Antibody design against the sulfur carrier protein ThiS

A leucine at the very tip of a glycine-rich tail was the most distinctive residue of this site on bacterial sulfur carrier protein ThiS. All structures and binding effects described here were computed, not measured.

Target sequence: MTIKVNGKDILIEKAVTVKELLEIQKVEMPDYVTVQINDEILDKGDFETLTVKEGDVVEFLYFMGGGAL

Starting antibody Fv: VH: QVQLVQSGAEVKKPGSSVKVSCKTSGGTFKIYSDNWVRQAPGQGPEWMGRVWPLLEITNYAQKFQGRITITADKSTSTAYMELSSLTSEDTAIYYCARIEFQRDGTKKPYWGQGTLVTVSS VL: QSVLTQPPSASGTPGQRVTISCSGSSSNIGSEEVNWYQHLPGTAPKLLMSSGDTRASGVPARFSGSKSGTSASLAISGLRSEDEADYYCASADSITDSTVFGGGTKLTVL

The prefixes H: and L: mark the binder's heavy and light chains, each numbered sequentially, and target residues carry no prefix. At the start, the terminal L69 lay between the two chains, among side chains including H:N35, H:I99, L:Y37 and L:F101. Heavy-chain loops covered Y32, I41, F63 and M64, while H:K30 formed a salt bridge with D43. Each variant was built from and compared with the best design so far, called the reference.

1. H:L55G/L:T99E was predicted to destabilize the complex. In CDR-H2, H:L55 had touched M64 and made a backbone hydrogen bond to K44, while L:T99 in CDR-L3 had bonded to the L69 backbone. The variant could not be placed reliably, so lost packing and a charge beside L69 remained only possible causes.

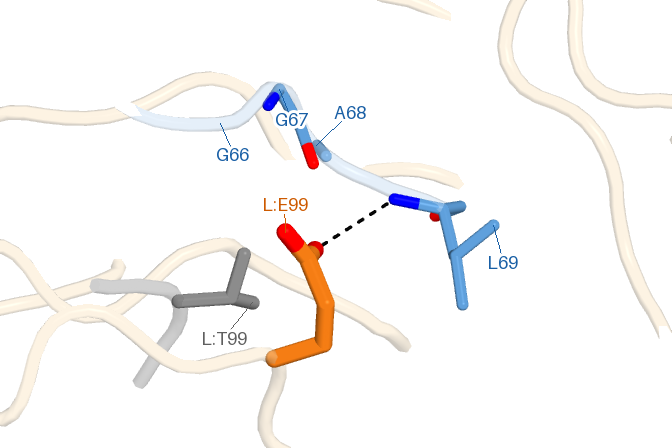
L:T99E is shown near target G66 to L69, with the old side chain gray, the new one orange and the target blue. In every panel, a dashed line is a polar contact in that particular model; the text goes by what most predictions agree on, which may be fewer bonds.

2. H:S33T/H:W52F was predicted to stabilize the complex and became the reference. In CDR-H1, threonine grazed G66, where serine had made no lasting contact. In CDR-H2, phenylalanine gave up the tryptophan's packing against M64 and G66, and elsewhere H:I99 reached G67. Perhaps the smaller ring let the tail settle differently, although neither substitution was tested alone.

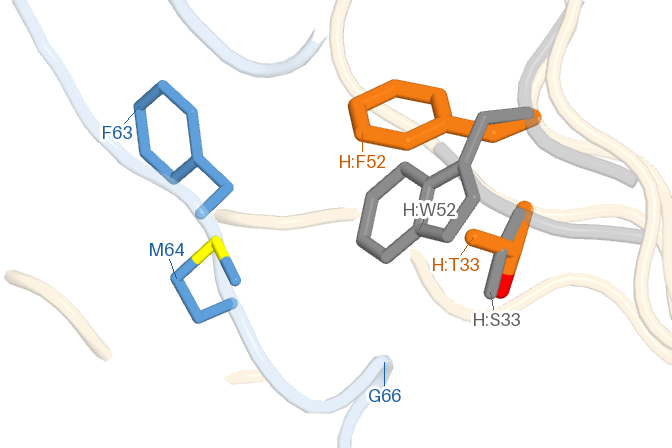
H:S33T/H:W52F is shown with target F63, M64 and G66.

3. H:L55W/L:A92N was predicted to destabilize the complex greatly. H:L55 had rested against Y32, and L:A92 in CDR-L3 against A68. No dependable binding arrangement emerged, though both replacements were larger and may have crowded these sites.

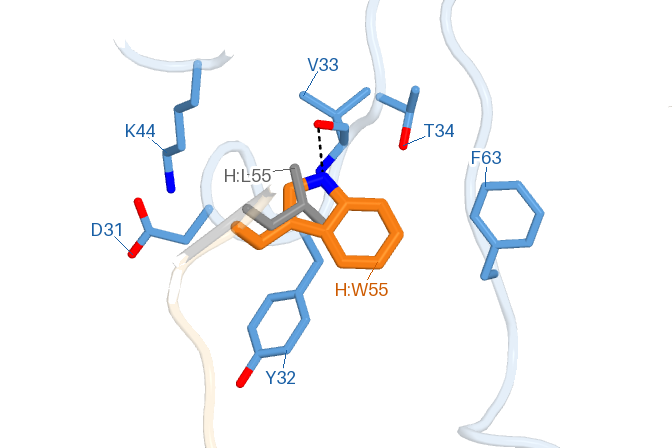
H:L55W appears beside target Y32, V33, T34 and K44.

4. Strong destabilization was predicted for H:L55D/H:K107L. The leucine had contacted Y32 and K44, and the CDR-H3 lysine had lain against G67. With the new geometry uncertain, the cost of burying aspartate in a hydrophobic contact was only a plausible explanation.

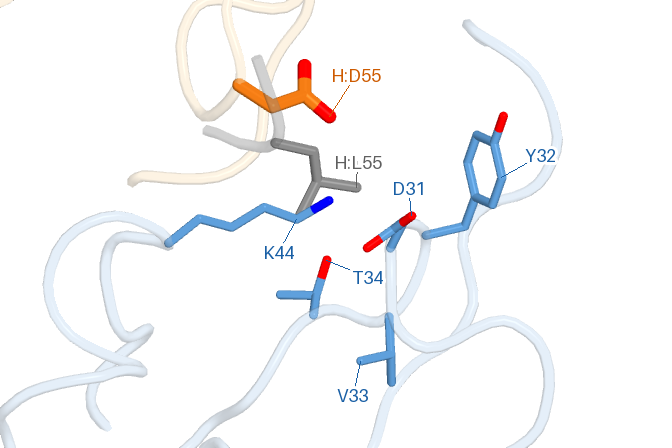
H:L55D is drawn with target D31 to T34 and K44.

5. L:T99Y was predicted to stabilize the complex and was carried forward. Tyrosine surrendered the threonine's hydrogen bond to the L69 backbone but packed against A68 as well as L69. G67 shifted from H:I99 and H:K107 to hydrogen bonds with L:E32 and L:E33. This single substitution suggested that a broad ring suited the tail better than a small polar group.

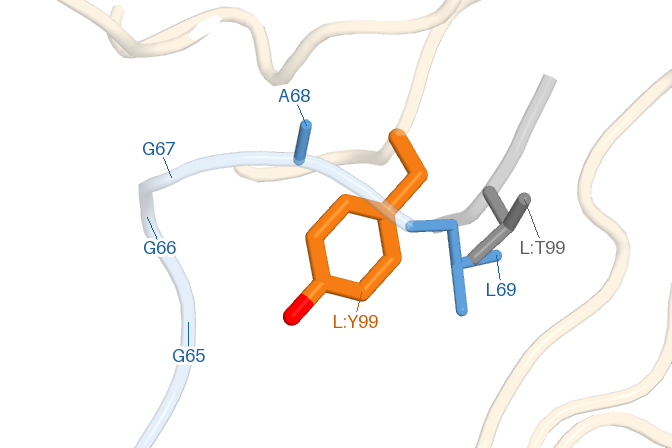
L:T99Y is shown along target G65 to L69.

6. For H:L54N/H:I57Y, both in CDR-H2, the prediction was a much less stable complex. Leucine had packed against I41, whereas asparagine only brushed T34 and L42 to K44. Tyrosine kept the isoleucine's contact with Y32. An unsatisfied amide or the ring's extra bulk could have been responsible.

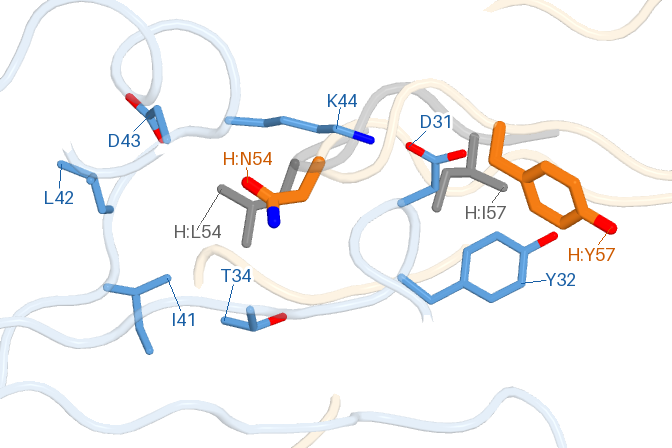
H:L54N/H:I57Y appears with target Y32, T34 and I41 to K44.

7. L:E32I/L:Y99G was predicted to destabilize the complex. The CDR-L1 glutamate had touched G66 and bonded to the G67 backbone, but isoleucine merely skimmed A68. Glycine left nothing of the tyrosine's packing against A68 and L69. Together, these changes probably loosened the light chain's hold on the tail.

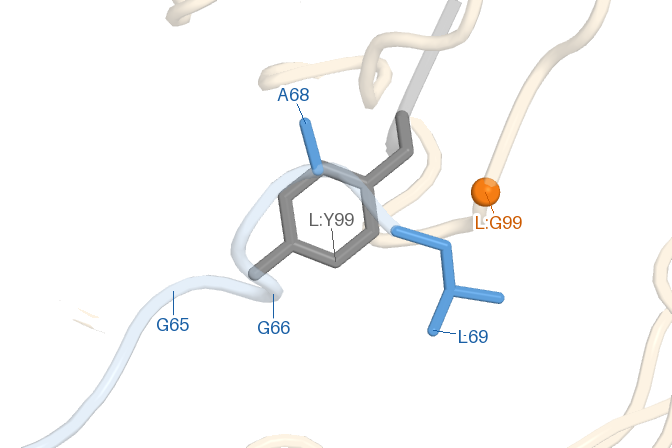
L:Y99G is drawn near target G65, G66, A68 and L69.

8. The CDR-H3 pair H:R103I/H:P109R, predicted to stabilize the complex, became the reference. Isoleucine traded a hydrogen bond to Q36 for faint contacts with Q36, I41, L61 and F63. Where proline had scarcely reached L69, arginine packed against it and bonded to the A68 backbone. Its long side chain, a hydrogen-bond donor, plausibly suited the tail's carbonyls, though the gain belonged to the pair.

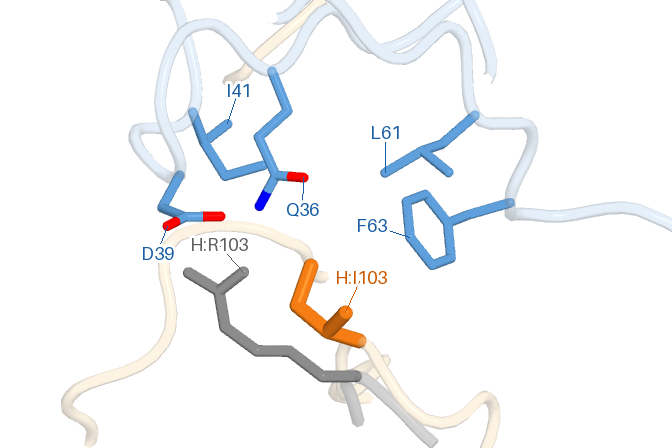
H:R103I is shown among target Q36, D39, I41, L61 and F63.

9. H:I57L/L:Y99F left predicted stability about unchanged, and the reference stood. Leucine retained Y32 but lost the isoleucine's contact with M64. Phenylalanine covered A68 and L69 as tyrosine had, suggesting that the ring mattered more than its hydroxyl.

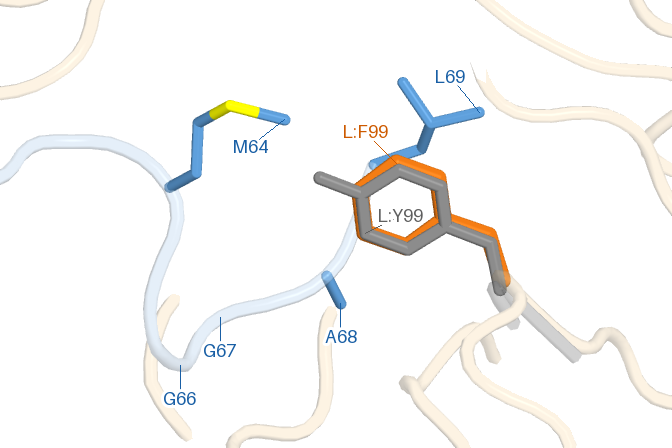
L:Y99F appears beside target M64 and G66 to L69.

10. H:L55T/H:E56Q was predicted to destabilize the complex severely. These CDR-H2 neighbors had packed on the target, leucine against Y32 and V33 and glutamate against K44. The variant had no trustworthy placement, but less hydrophobic surface and the loss of a negative charge near K44 might both have mattered.

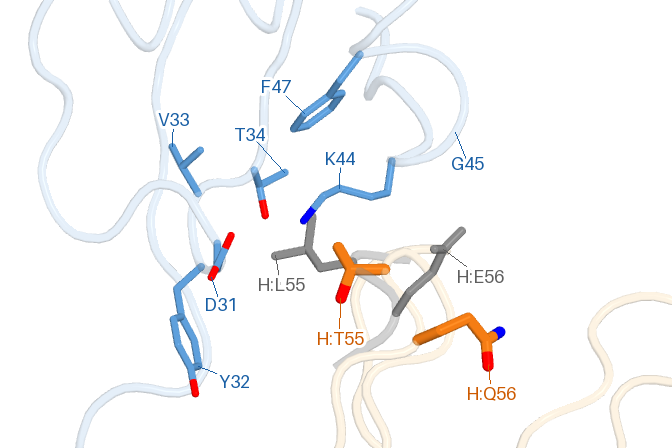
H:L55T/H:E56Q is laid onto the earlier design's pose near target Y32, V33 and K44.

11. Stabilization was predicted for H:F29S/H:L54T, and both substitutions were kept. Neither residue at H:29 in CDR-H1 made a persistent target contact. Threonine lost the leucine's packing against I41 but preserved the backbone hydrogen bond with K44. H:L55 gained T34 and framework H:K74 formed a salt bridge with D43, so the benefit may have come from repositioned loops.

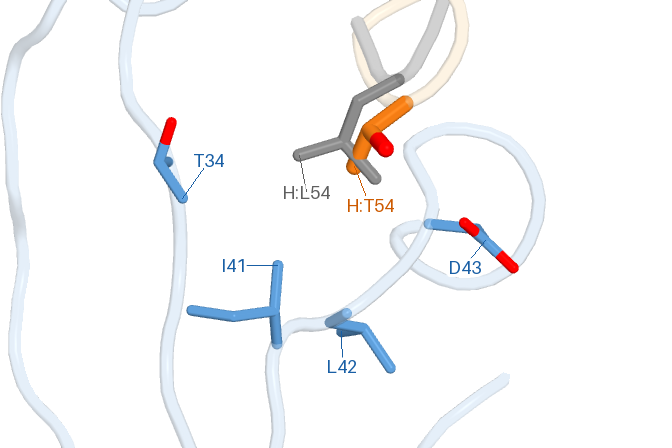
H:L54T is drawn with target T34, I41, L42 and D43.

12. H:N35V/L:Y99Q was predicted to destabilize the complex sharply. Valine in CDR-H1 still touched L69, and glutamine kept the tyrosine's packing partners while adding hydrogen bonds to the G67 and L69 backbones. These local contacts did not explain the result. A possible cause lay farther away, where H:R50, H:F52 and H:I57 all lost M64.

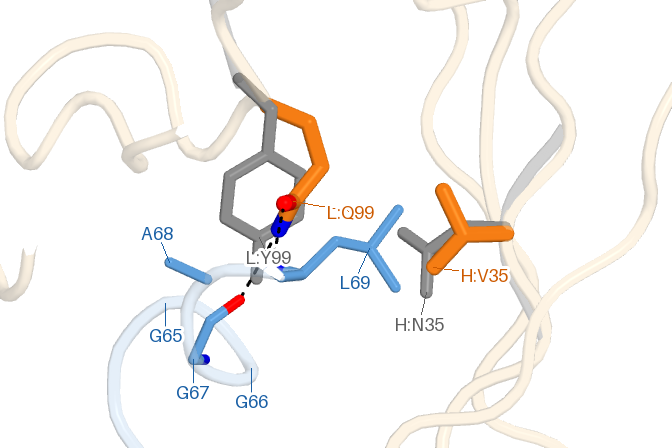
H:N35V/L:Y99Q is shown around target G65 to L69.

13. With H:I31E/H:R109F, the complex was predicted to be far less stable. The CDR-H1 isoleucine had packed against I41 and F63, but glutamate met Y32 instead, and neighboring H:K30 lost its bonds to I41 and D43. Phenylalanine kept L69 without the arginine's hydrogen bond to A68. Both a charge at a hydrophobic patch and a missing donor may have contributed.

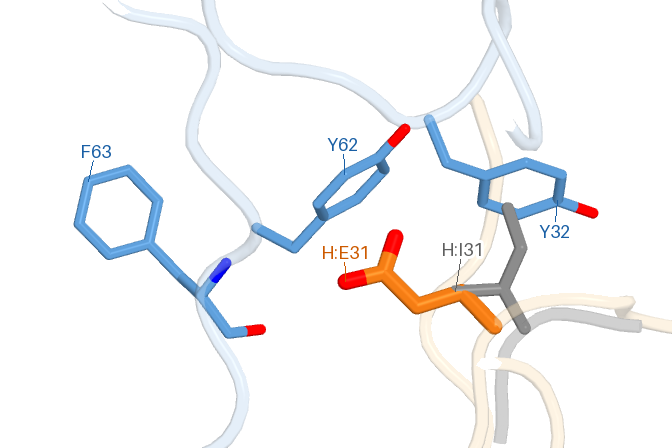
H:I31E appears near target Y32, Y62 and F63, with the old binder laid onto the new pose.

14. H:T54S/H:I57Y was predicted to destabilize the complex greatly. Serine preserved the backbone bond with K44, while tyrosine kept Y32 and lost M64. H:K30 also lost its bonds to I41 and D43. Since variant 9 had tolerated the same loss of M64, tyrosine's bulk was a likelier suspect, consistent with variant 6 but never isolated.

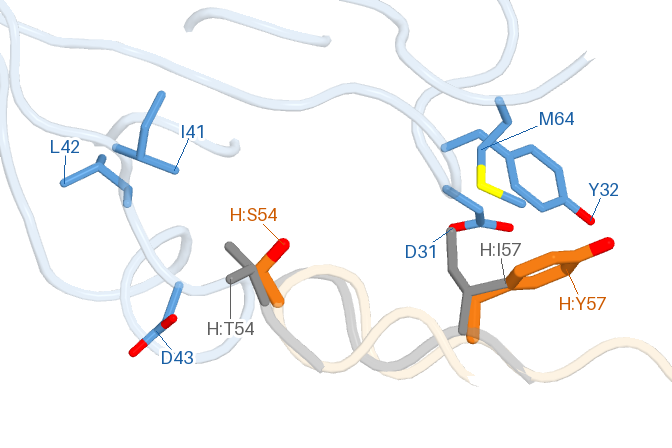
H:T54S/H:I57Y is drawn with target Y32, I41, D43 and M64.

15. A large destabilization was predicted for H:F52I/H:L55N. Phenylalanine had by then come to rest against M64, and leucine spanned Y32, V33 and T34. The new contacts could not be assigned with confidence, but removing a ring and introducing an amide probably weakened this hydrophobic face.

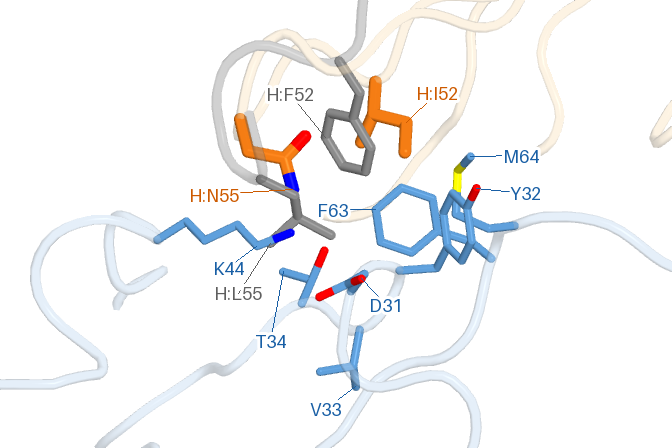
H:F52I/H:L55N is shown beside target Y32, V33, T34 and M64.

16. H:N35L/H:E56D was predicted to destabilize the complex strongly. Leucine touched L69 as asparagine had, whereas the shorter aspartate hardly reached the glutamate's partner, K44. H:L55 lost T34, and L:A92 lost its backbone bond with G67. Crowding around L69 or insufficient reach toward K44 could have explained the outcome.

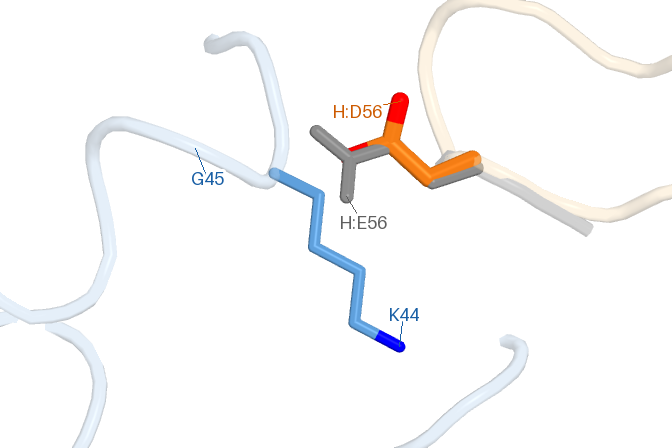
H:E56D appears next to target K44 and G45.

The best design overall was variant 11, predicted to form a far more stable complex than the starting antibody. It carried H:F29S/H:S33T/H:W52F/H:L54T/H:R103I/H:P109R/L:T99Y.

Final sequence: VH: QVQLVQSGAEVKKPGSSVKVSCKTSGGTSKIYTDNWVRQAPGQGPEWMGRVFPTLEITNYAQKFQGRITITADKSTSTAYMELSSLTSEDTAIYYCARIEFQIDGTKKRYWGQGTLVTVSS VL: QSVLTQPPSASGTPGQRVTISCSGSSSNIGSEEVNWYQHLPGTAPKLLMSSGDTRASGVPARFSGSKSGTSASLAISGLRSEDEADYYCASADSITDSYVFGGGTKLTVL

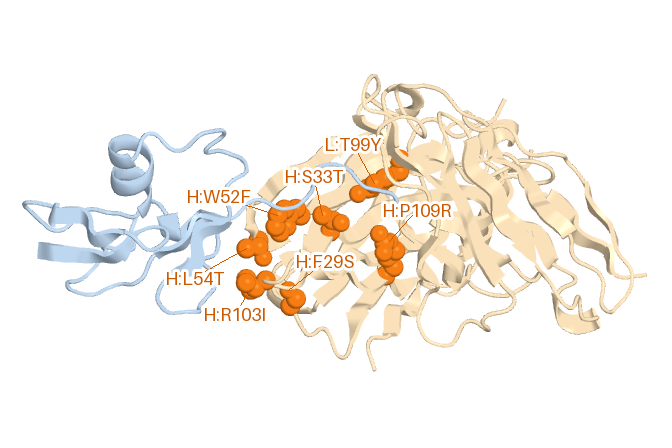
The whole final complex shows the target in pale blue and the binder in pale orange, with side chains that differ from the start as orange spheres.

At the target's tail, the predictions favored enclosing L69 while hydrogen bonding to the nearby backbone. An aromatic ring at L:99 was the only improvement traced to a single substitution. In the final design, H:N35, H:I99 and L:F101 also lined this pocket, and H:R109, L:E32, L:N35 and L:Y37 supplied polar partners for the backbone.

Across the rest of the site, the predictions favored moderately sized hydrophobic residues: H:I31 against I41 and F63, H:F52 against M64, H:L55 along Y32 to T34, and isoleucine or leucine at H:57. Charged residues bordered them, with H:K30 and H:K74 facing D43 and H:E56 reaching K44. They disfavored replacing H:L55, putting tyrosine at H:57, an acid at H:31 or an aliphatic residue at H:35, and removing the ring at L:99, although each of these warnings came from paired substitutions.